# Editing a minibinder against an NFACT RNA-binding domain-containing protein

The target is an NFACT RNA-binding domain-containing protein from Harpellales, or possibly one domain of it.

Target sequence: MVYYYTSTKTDPPSVVYMGKDKYENEDLIKHGRDQDIWFHVDNLSSAHVYLRMNEGMVWDNLPEELLEDLAQLVKANSIEGNKKDNITVIYTPWSNLFKNAGMATGQVSFKSRNKVKKVFVKTKTNSIVNRLNKTKVESYDYVFSKANMKSNKKVENDLFDDDDDNYPGGNDFDDFF

Starting binder: MKKRKRTPREKAVRVLKRFERYLEENKNVSSDGIELYRNARKMVKYGLAEEWMVKALIKNYLDNQ

All structures and binding effects here are computational predictions, not experimental measurements.

## K42Y and K55L

Applied to the starting binder, K42Y and K55L are predicted to be highly detrimental to binding. Binder Lys42 forms a salt bridge with target Asp11, while Lys55 pairs with target Asp162 and rests against Phe160. Neither replacement carries a charge, and the candidate cannot be placed reliably on the target. Losing either ion pair could be responsible.

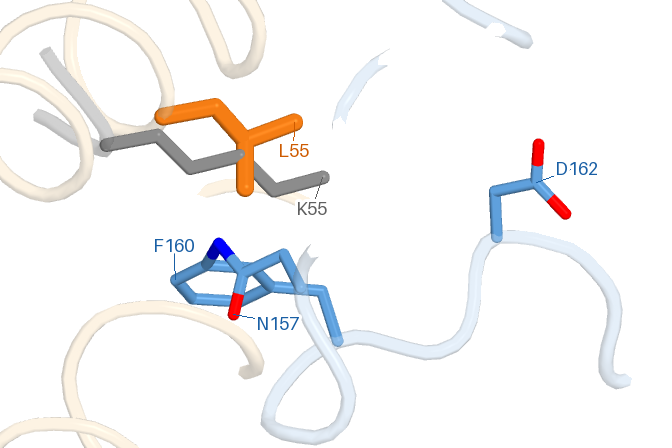
K55L near target Asn157, Phe160 and Asp162, with the old side chain gray, the new one orange and target residues blue. Each close-up shows one of several predicted models, with close polar atoms joined by dashes; a bond that most other predictions lack is treated as absent in the text.

## R18K, L48T and K55E

Introduced together, R18K, L48T and K55E severely compromise predicted affinity. The binder shifts, and Lys18 loses arginine's contacts with target Leu159 and the Asp161 backbone. Thr48 only grazes the region where leucine met target Pro12 and Asn54. Glu55 cannot pair with target Asp162 and may be repelled by it. The starting binder remains the current lead.

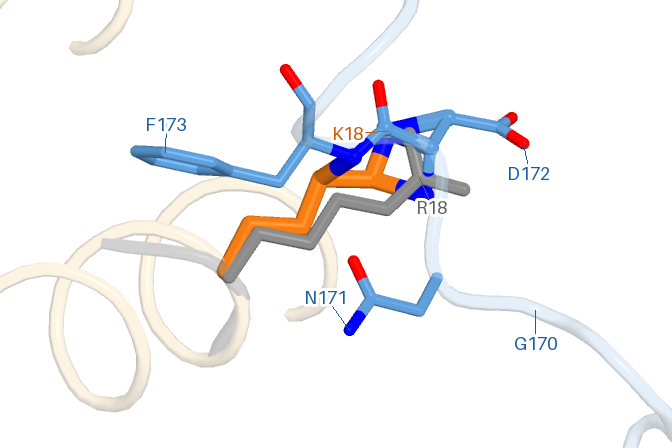
R18K with target Gly170, Asn171, Asp172 and Phe173, the old binder superimposed on the new pose.

## K17E and A56R

The candidate with K17E and A56R shows a large predicted loss in affinity, and no dependable binding arrangement emerges. In the current lead, Lys17 lies against target Phe176 and Ala56 against target Val137. Glutamate may be unwelcome near the target's acidic tail, and arginine may be too bulky for alanine's place.

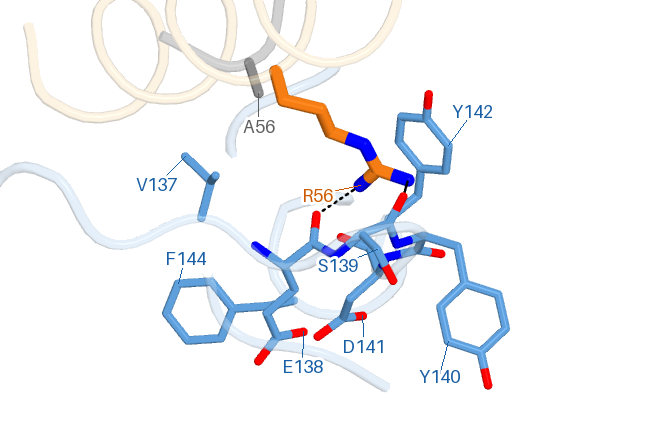
A56R beside the target stretch from Val137 to Tyr142, and Phe144.

## M1I and K42R

M1I and K42R are predicted to be roughly neutral for binding. Ile1 keeps methionine's contact with target Pro168, though not with Gly169. Arg42 preserves the positive charge and the salt bridge to target Asp11, consistent with a conservative exchange. The current lead is unchanged.

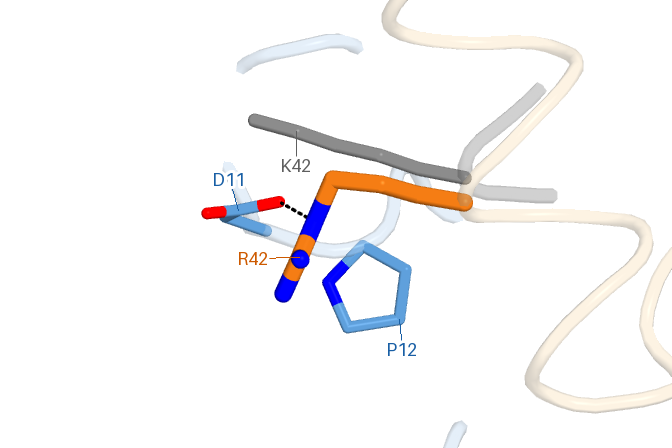
K42R beside target Asp11 and Pro12.

## R9Q, N39D and Y46A

With R9Q, N39D and Y46A, modelled affinity falls sharply. Gln9 still meets target Phe173 and Asp39 still meets target Pro13, but Ala46 hardly reaches target Pro12, which tyrosine covered. Binder Arg14 and Lys55 also lose their salt bridges, while Arg6 and Glu10 gain contacts with target Asp172. The lost ring and the reduced positive charge are both plausible causes.

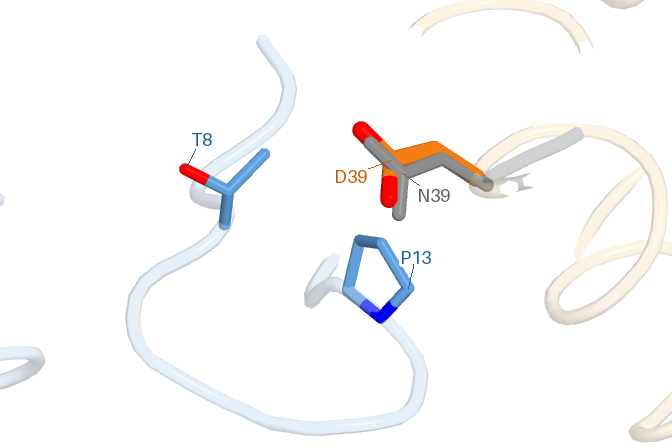
N39D near target Thr8 and Pro13.

## V13I and K59L

Tested against the target, V13I with K59L brings a steep predicted drop in affinity, leaving the binder's placement uncertain. Val13 nestles among target Phe173, Phe176 and Phe177, where an extra carbon might cause crowding. Lys59 touches target Phe160 and forms a salt bridge with Glu156, which leucine cannot reproduce.

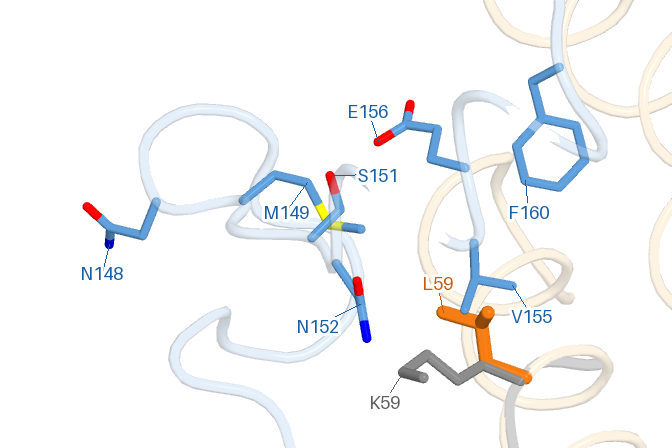
K59L near target Asn152, Val155, Glu156 and Phe160.

## R41K and L57N

Applied to the current lead, R41K and L57N are predicted to benefit binding. Like arginine, Lys41 hydrogen-bonds to the backbone of target Phe176 and lies against Phe176 and Phe177. Asn57, like leucine, only brushes target Thr135 and Val137. Nearby, binder Asn60 moves its hydrogen bond from the backbone of target Lys134 to that of Lys136. These small differences do not clearly explain the gain. This candidate becomes the current lead.

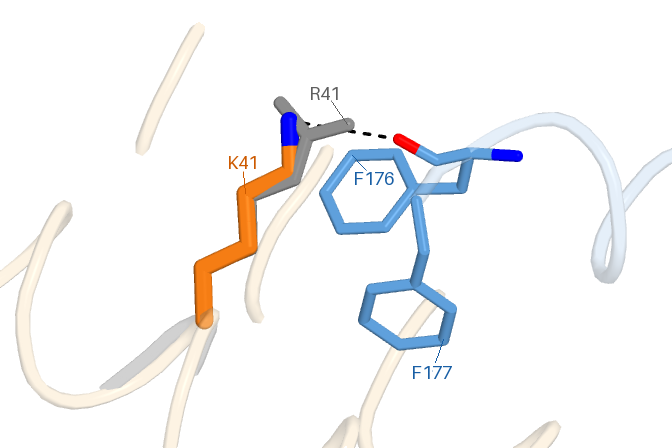
R41K beside target Phe176 and Phe177.

## K5D, V13W and W52F

Introducing K5D, V13W and W52F compromises predicted affinity. The binder adopts a different pose, with Trp13 against target Leu159 and Phe160 instead of valine's phenylalanine cluster, perhaps because the large ring does not fit there. Phe52 retains tryptophan's contacts with target Tyr4 and Ser139 and adds Val137. Asp5 loses lysine's faint contact with the tail. The edits are dropped.

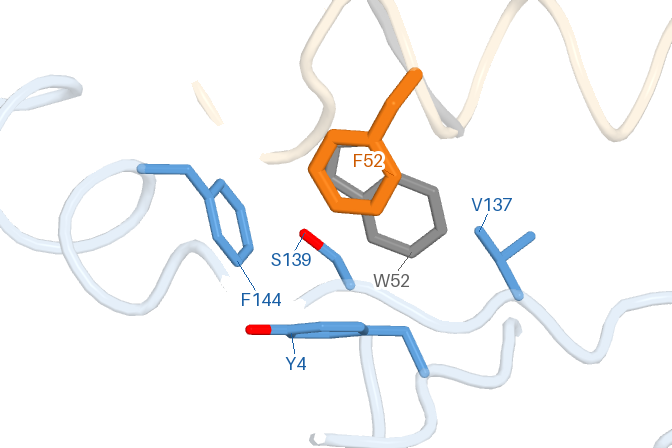
W52F with target Tyr4, Val137, Ser139 and Phe144, the old binder superimposed on the new pose.

## K3M, Y37H and L48M

The candidate carrying K3M, Y37H and L48M suffers a large loss in computed affinity and has no trustworthy pose. In the current lead, Lys3 touches target Asn166 and Tyr167, Tyr37 meets Phe176, and Leu48 sits against Pro12 and Asn54. Histidine may be too polar a partner for phenylalanine, and flexible methionine may fill leucine's place poorly.

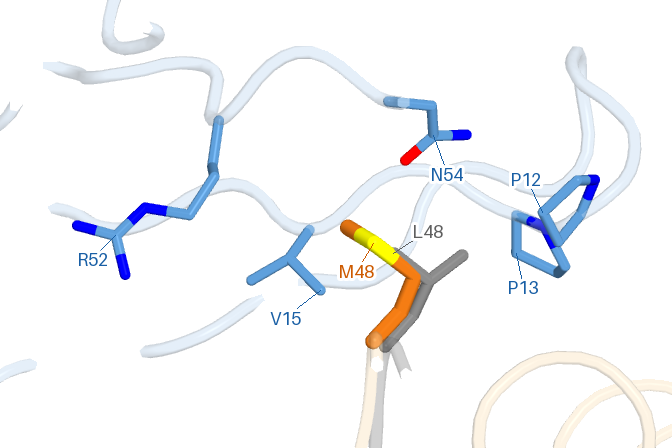
L48M near target Pro12, Pro13, Val15, Arg52 and Asn54.

## M1Y, W52R and N57V

M1Y, W52R and N57V are expected to harm binding greatly, and the modelled complex is unreliable. Met1 and Asn57 have only marginal contacts to lose, whereas Trp52 rests on target Tyr4 and Ser139. Replacing its broad ring with a charged chain is the likeliest cause, although that edit is not isolated.

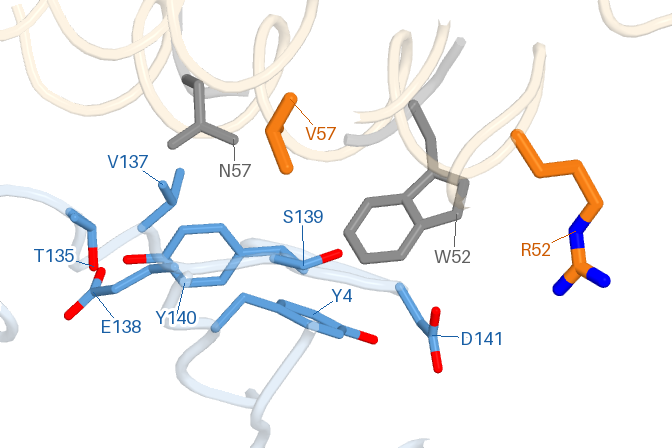
W52R and N57V near target Tyr4, Thr135, Val137 and Ser139.

## E10L, E51N and N57D

With E10L, E51N and N57D in place, predicted affinity is badly compromised and no convincing pose is found. Leucine cannot make Glu10's hydrogen bond to target Tyr167. Glu51 has no persistent target partner, but Asp57 would bring a charge close to nonpolar target Val137, which may be costly. The current lead stands.

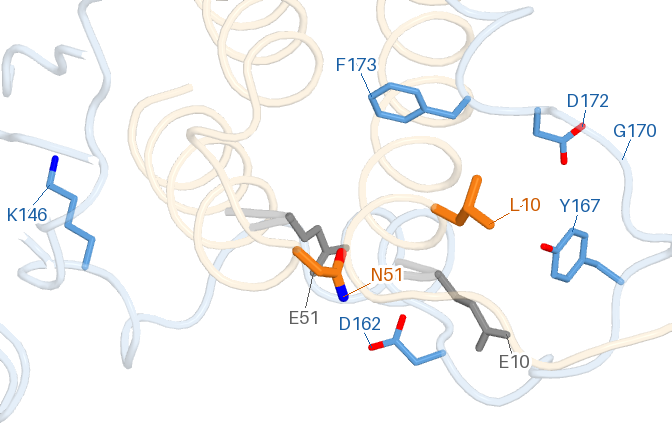
E10L and E51N with target Asp162, Tyr167, Asp172 and Phe173.

## Y37F and A56G

Evaluated against the target, Y37F with A56G yields a predicted gain in affinity. Phe37 stays against target Phe176, suggesting that the ring matters there and tyrosine's hydroxyl is dispensable. Gly56 only skims target Val137, which alanine contacted more fully. The extra room might help the helix settle, but no new contact explains the gain. Both edits join the current lead.

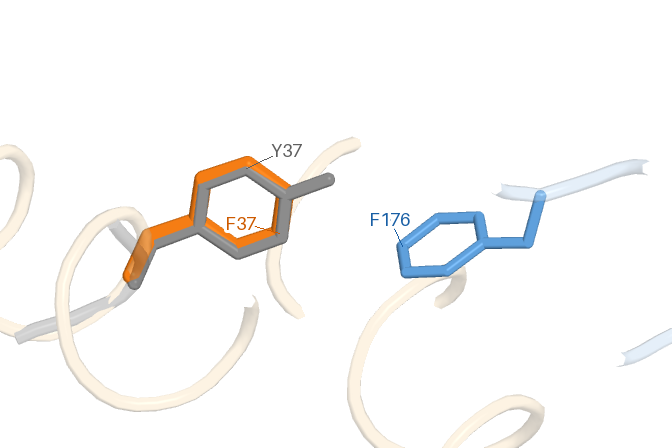
Y37F beside target Phe176.

## V13T, R18E and N57L

V13T, R18E and N57L are predicted to be beneficial for binding. Thr13, similar in size to valine, keeps target Phe173 and Phe176 but releases Phe177. Glu18 gives up arginine's contacts with target Leu159 and Asp161. The restored Leu57 now sits firmly against target Thr135 and Val137.

The pose shifts: binder Arg9 moves from target Phe173 to Phe177, Glu10 and Lys17 gain Phe173, and Lys3 and Arg4 lose interactions with Tyr167. This repacking may outweigh the losses, though no single edit can take the credit. All three are carried forward.

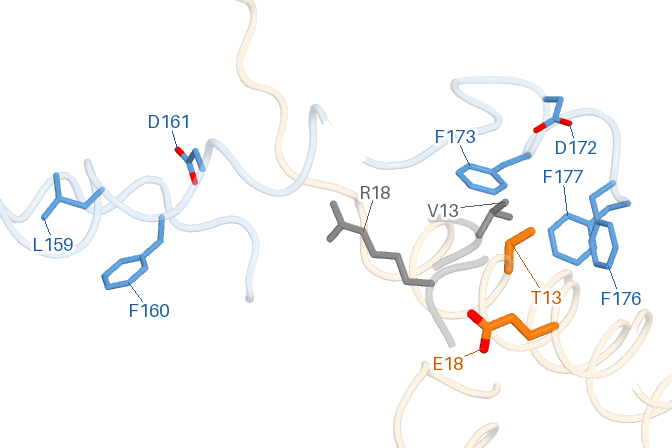
V13T and R18E with target Leu159, Asp161, Phe173, Phe176 and Phe177.

## K5E and K42L

Introduced into the binder, K5E and K42L leave predicted affinity essentially conserved. Glu5 loses only a glancing contact with target Asp161. Leu42 gives up the salt bridge to target Asp11, but the pose shifts and binder Arg38 takes it over, which may compensate. The current lead is retained.

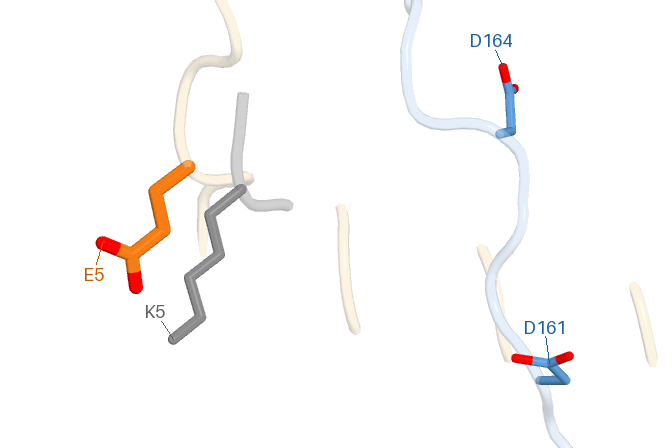
K5E near target Asp161 and Asp164.

## L16A and K17F

The L16A and K17F candidate shows a large loss in modelled affinity. Ala16 no longer reaches target Phe176, while Phe17 keeps that contact but loses lysine's contact with Phe173. Binder Lys42 gains target Pro12, yet thinner packing around the phenylalanines probably matters more. These edits are set aside.

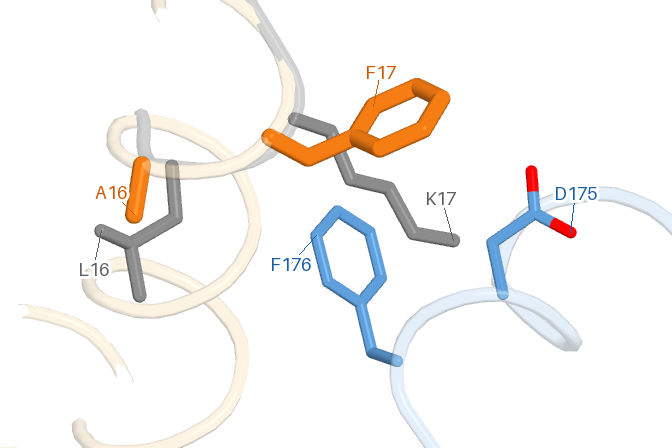
L16A and K17F with target Asp175 and Phe176, the old binder superimposed on the new pose.

## R9K, V44I and E50F

Applied together, R9K, V44I and E50F are predicted to be about neutral for binding. Lys9 and Ile44 both keep their predecessors' contact with target Phe177. Phe50 removes a negative charge near target Asp141 and touches Val143, but binder Met53 loses target Tyr4, so the effects may cancel. The current lead stays.

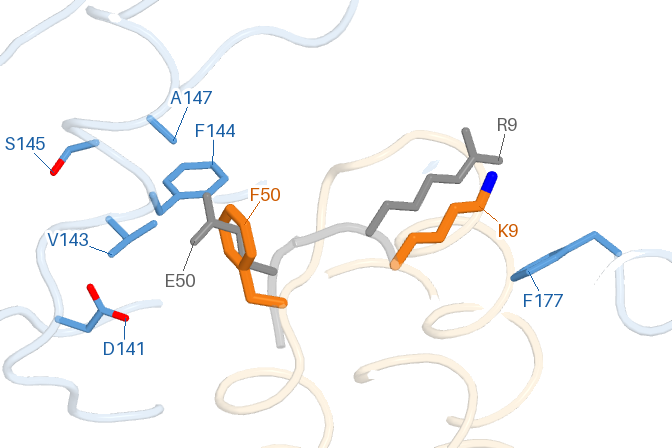
R9K and E50F with target Asp141, Val143, Phe144 and Phe177.

## The best design and what the target wants

The best design comes from the V13T, R18E and N57L candidate. It differs from the start by V13T, R18E, Y37F, R41K and A56G, with position 57 back to leucine. It is predicted to bind far better than the starting binder, through a confidently modelled interface.

Best design: MKKRKRTPREKATRVLKEFERYLEENKNVSSDGIELFRNAKKMVKYGLAEEWMVKGLIKNYLDNQ

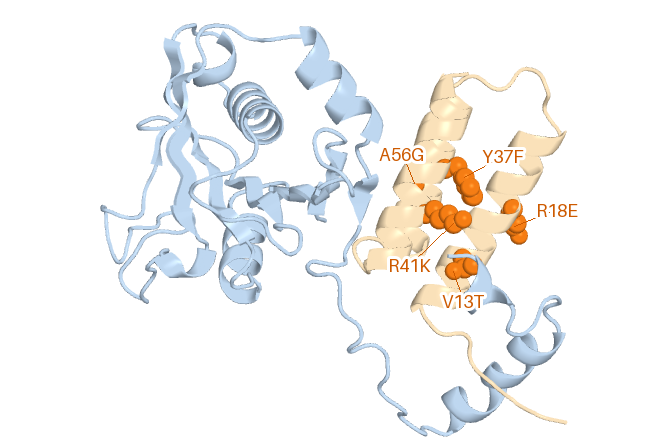
The whole final complex, with the target pale blue, the binder pale orange and side chains that differ from the start as orange spheres.

The predictions favor close packing around target Phe173, Phe176 and Phe177. On the binder, that means compact threonine or valine at 13, leucine at 16, a nonpolar ring at 37, and valine or isoleucine at 44. Long basic side chains at 9, 17, 41 and 45 also lie against these rings, and Lys41 adds a hydrogen bond to the target backbone.

Binder Met43, Tyr46 and Leu48 cover the patch formed by target Thr6, Pro12 and Pro13. A positive partner for target Asp11 persists in the well-performing candidates, from binder position 42 or 38. Along target Tyr4, Val15, Thr135, Val137 and Ser139, the predictions favor Trp52, Met53, a tiny residue at 56 and Leu57, although Asn57 is also tolerated. Binder Asn60 hydrogen-bonds to the neighboring target backbone.

The predictions disfavor candidates that enlarge binder positions 13 or 56, shrink 16 or 46, or replace Lys17, Leu48 or Trp52. Those replacing Lys55 or Lys59 also fare badly, though neither lysine has a steady contact in the best design. Every edit is tested alongside others, so these preferences remain inferences about individual positions.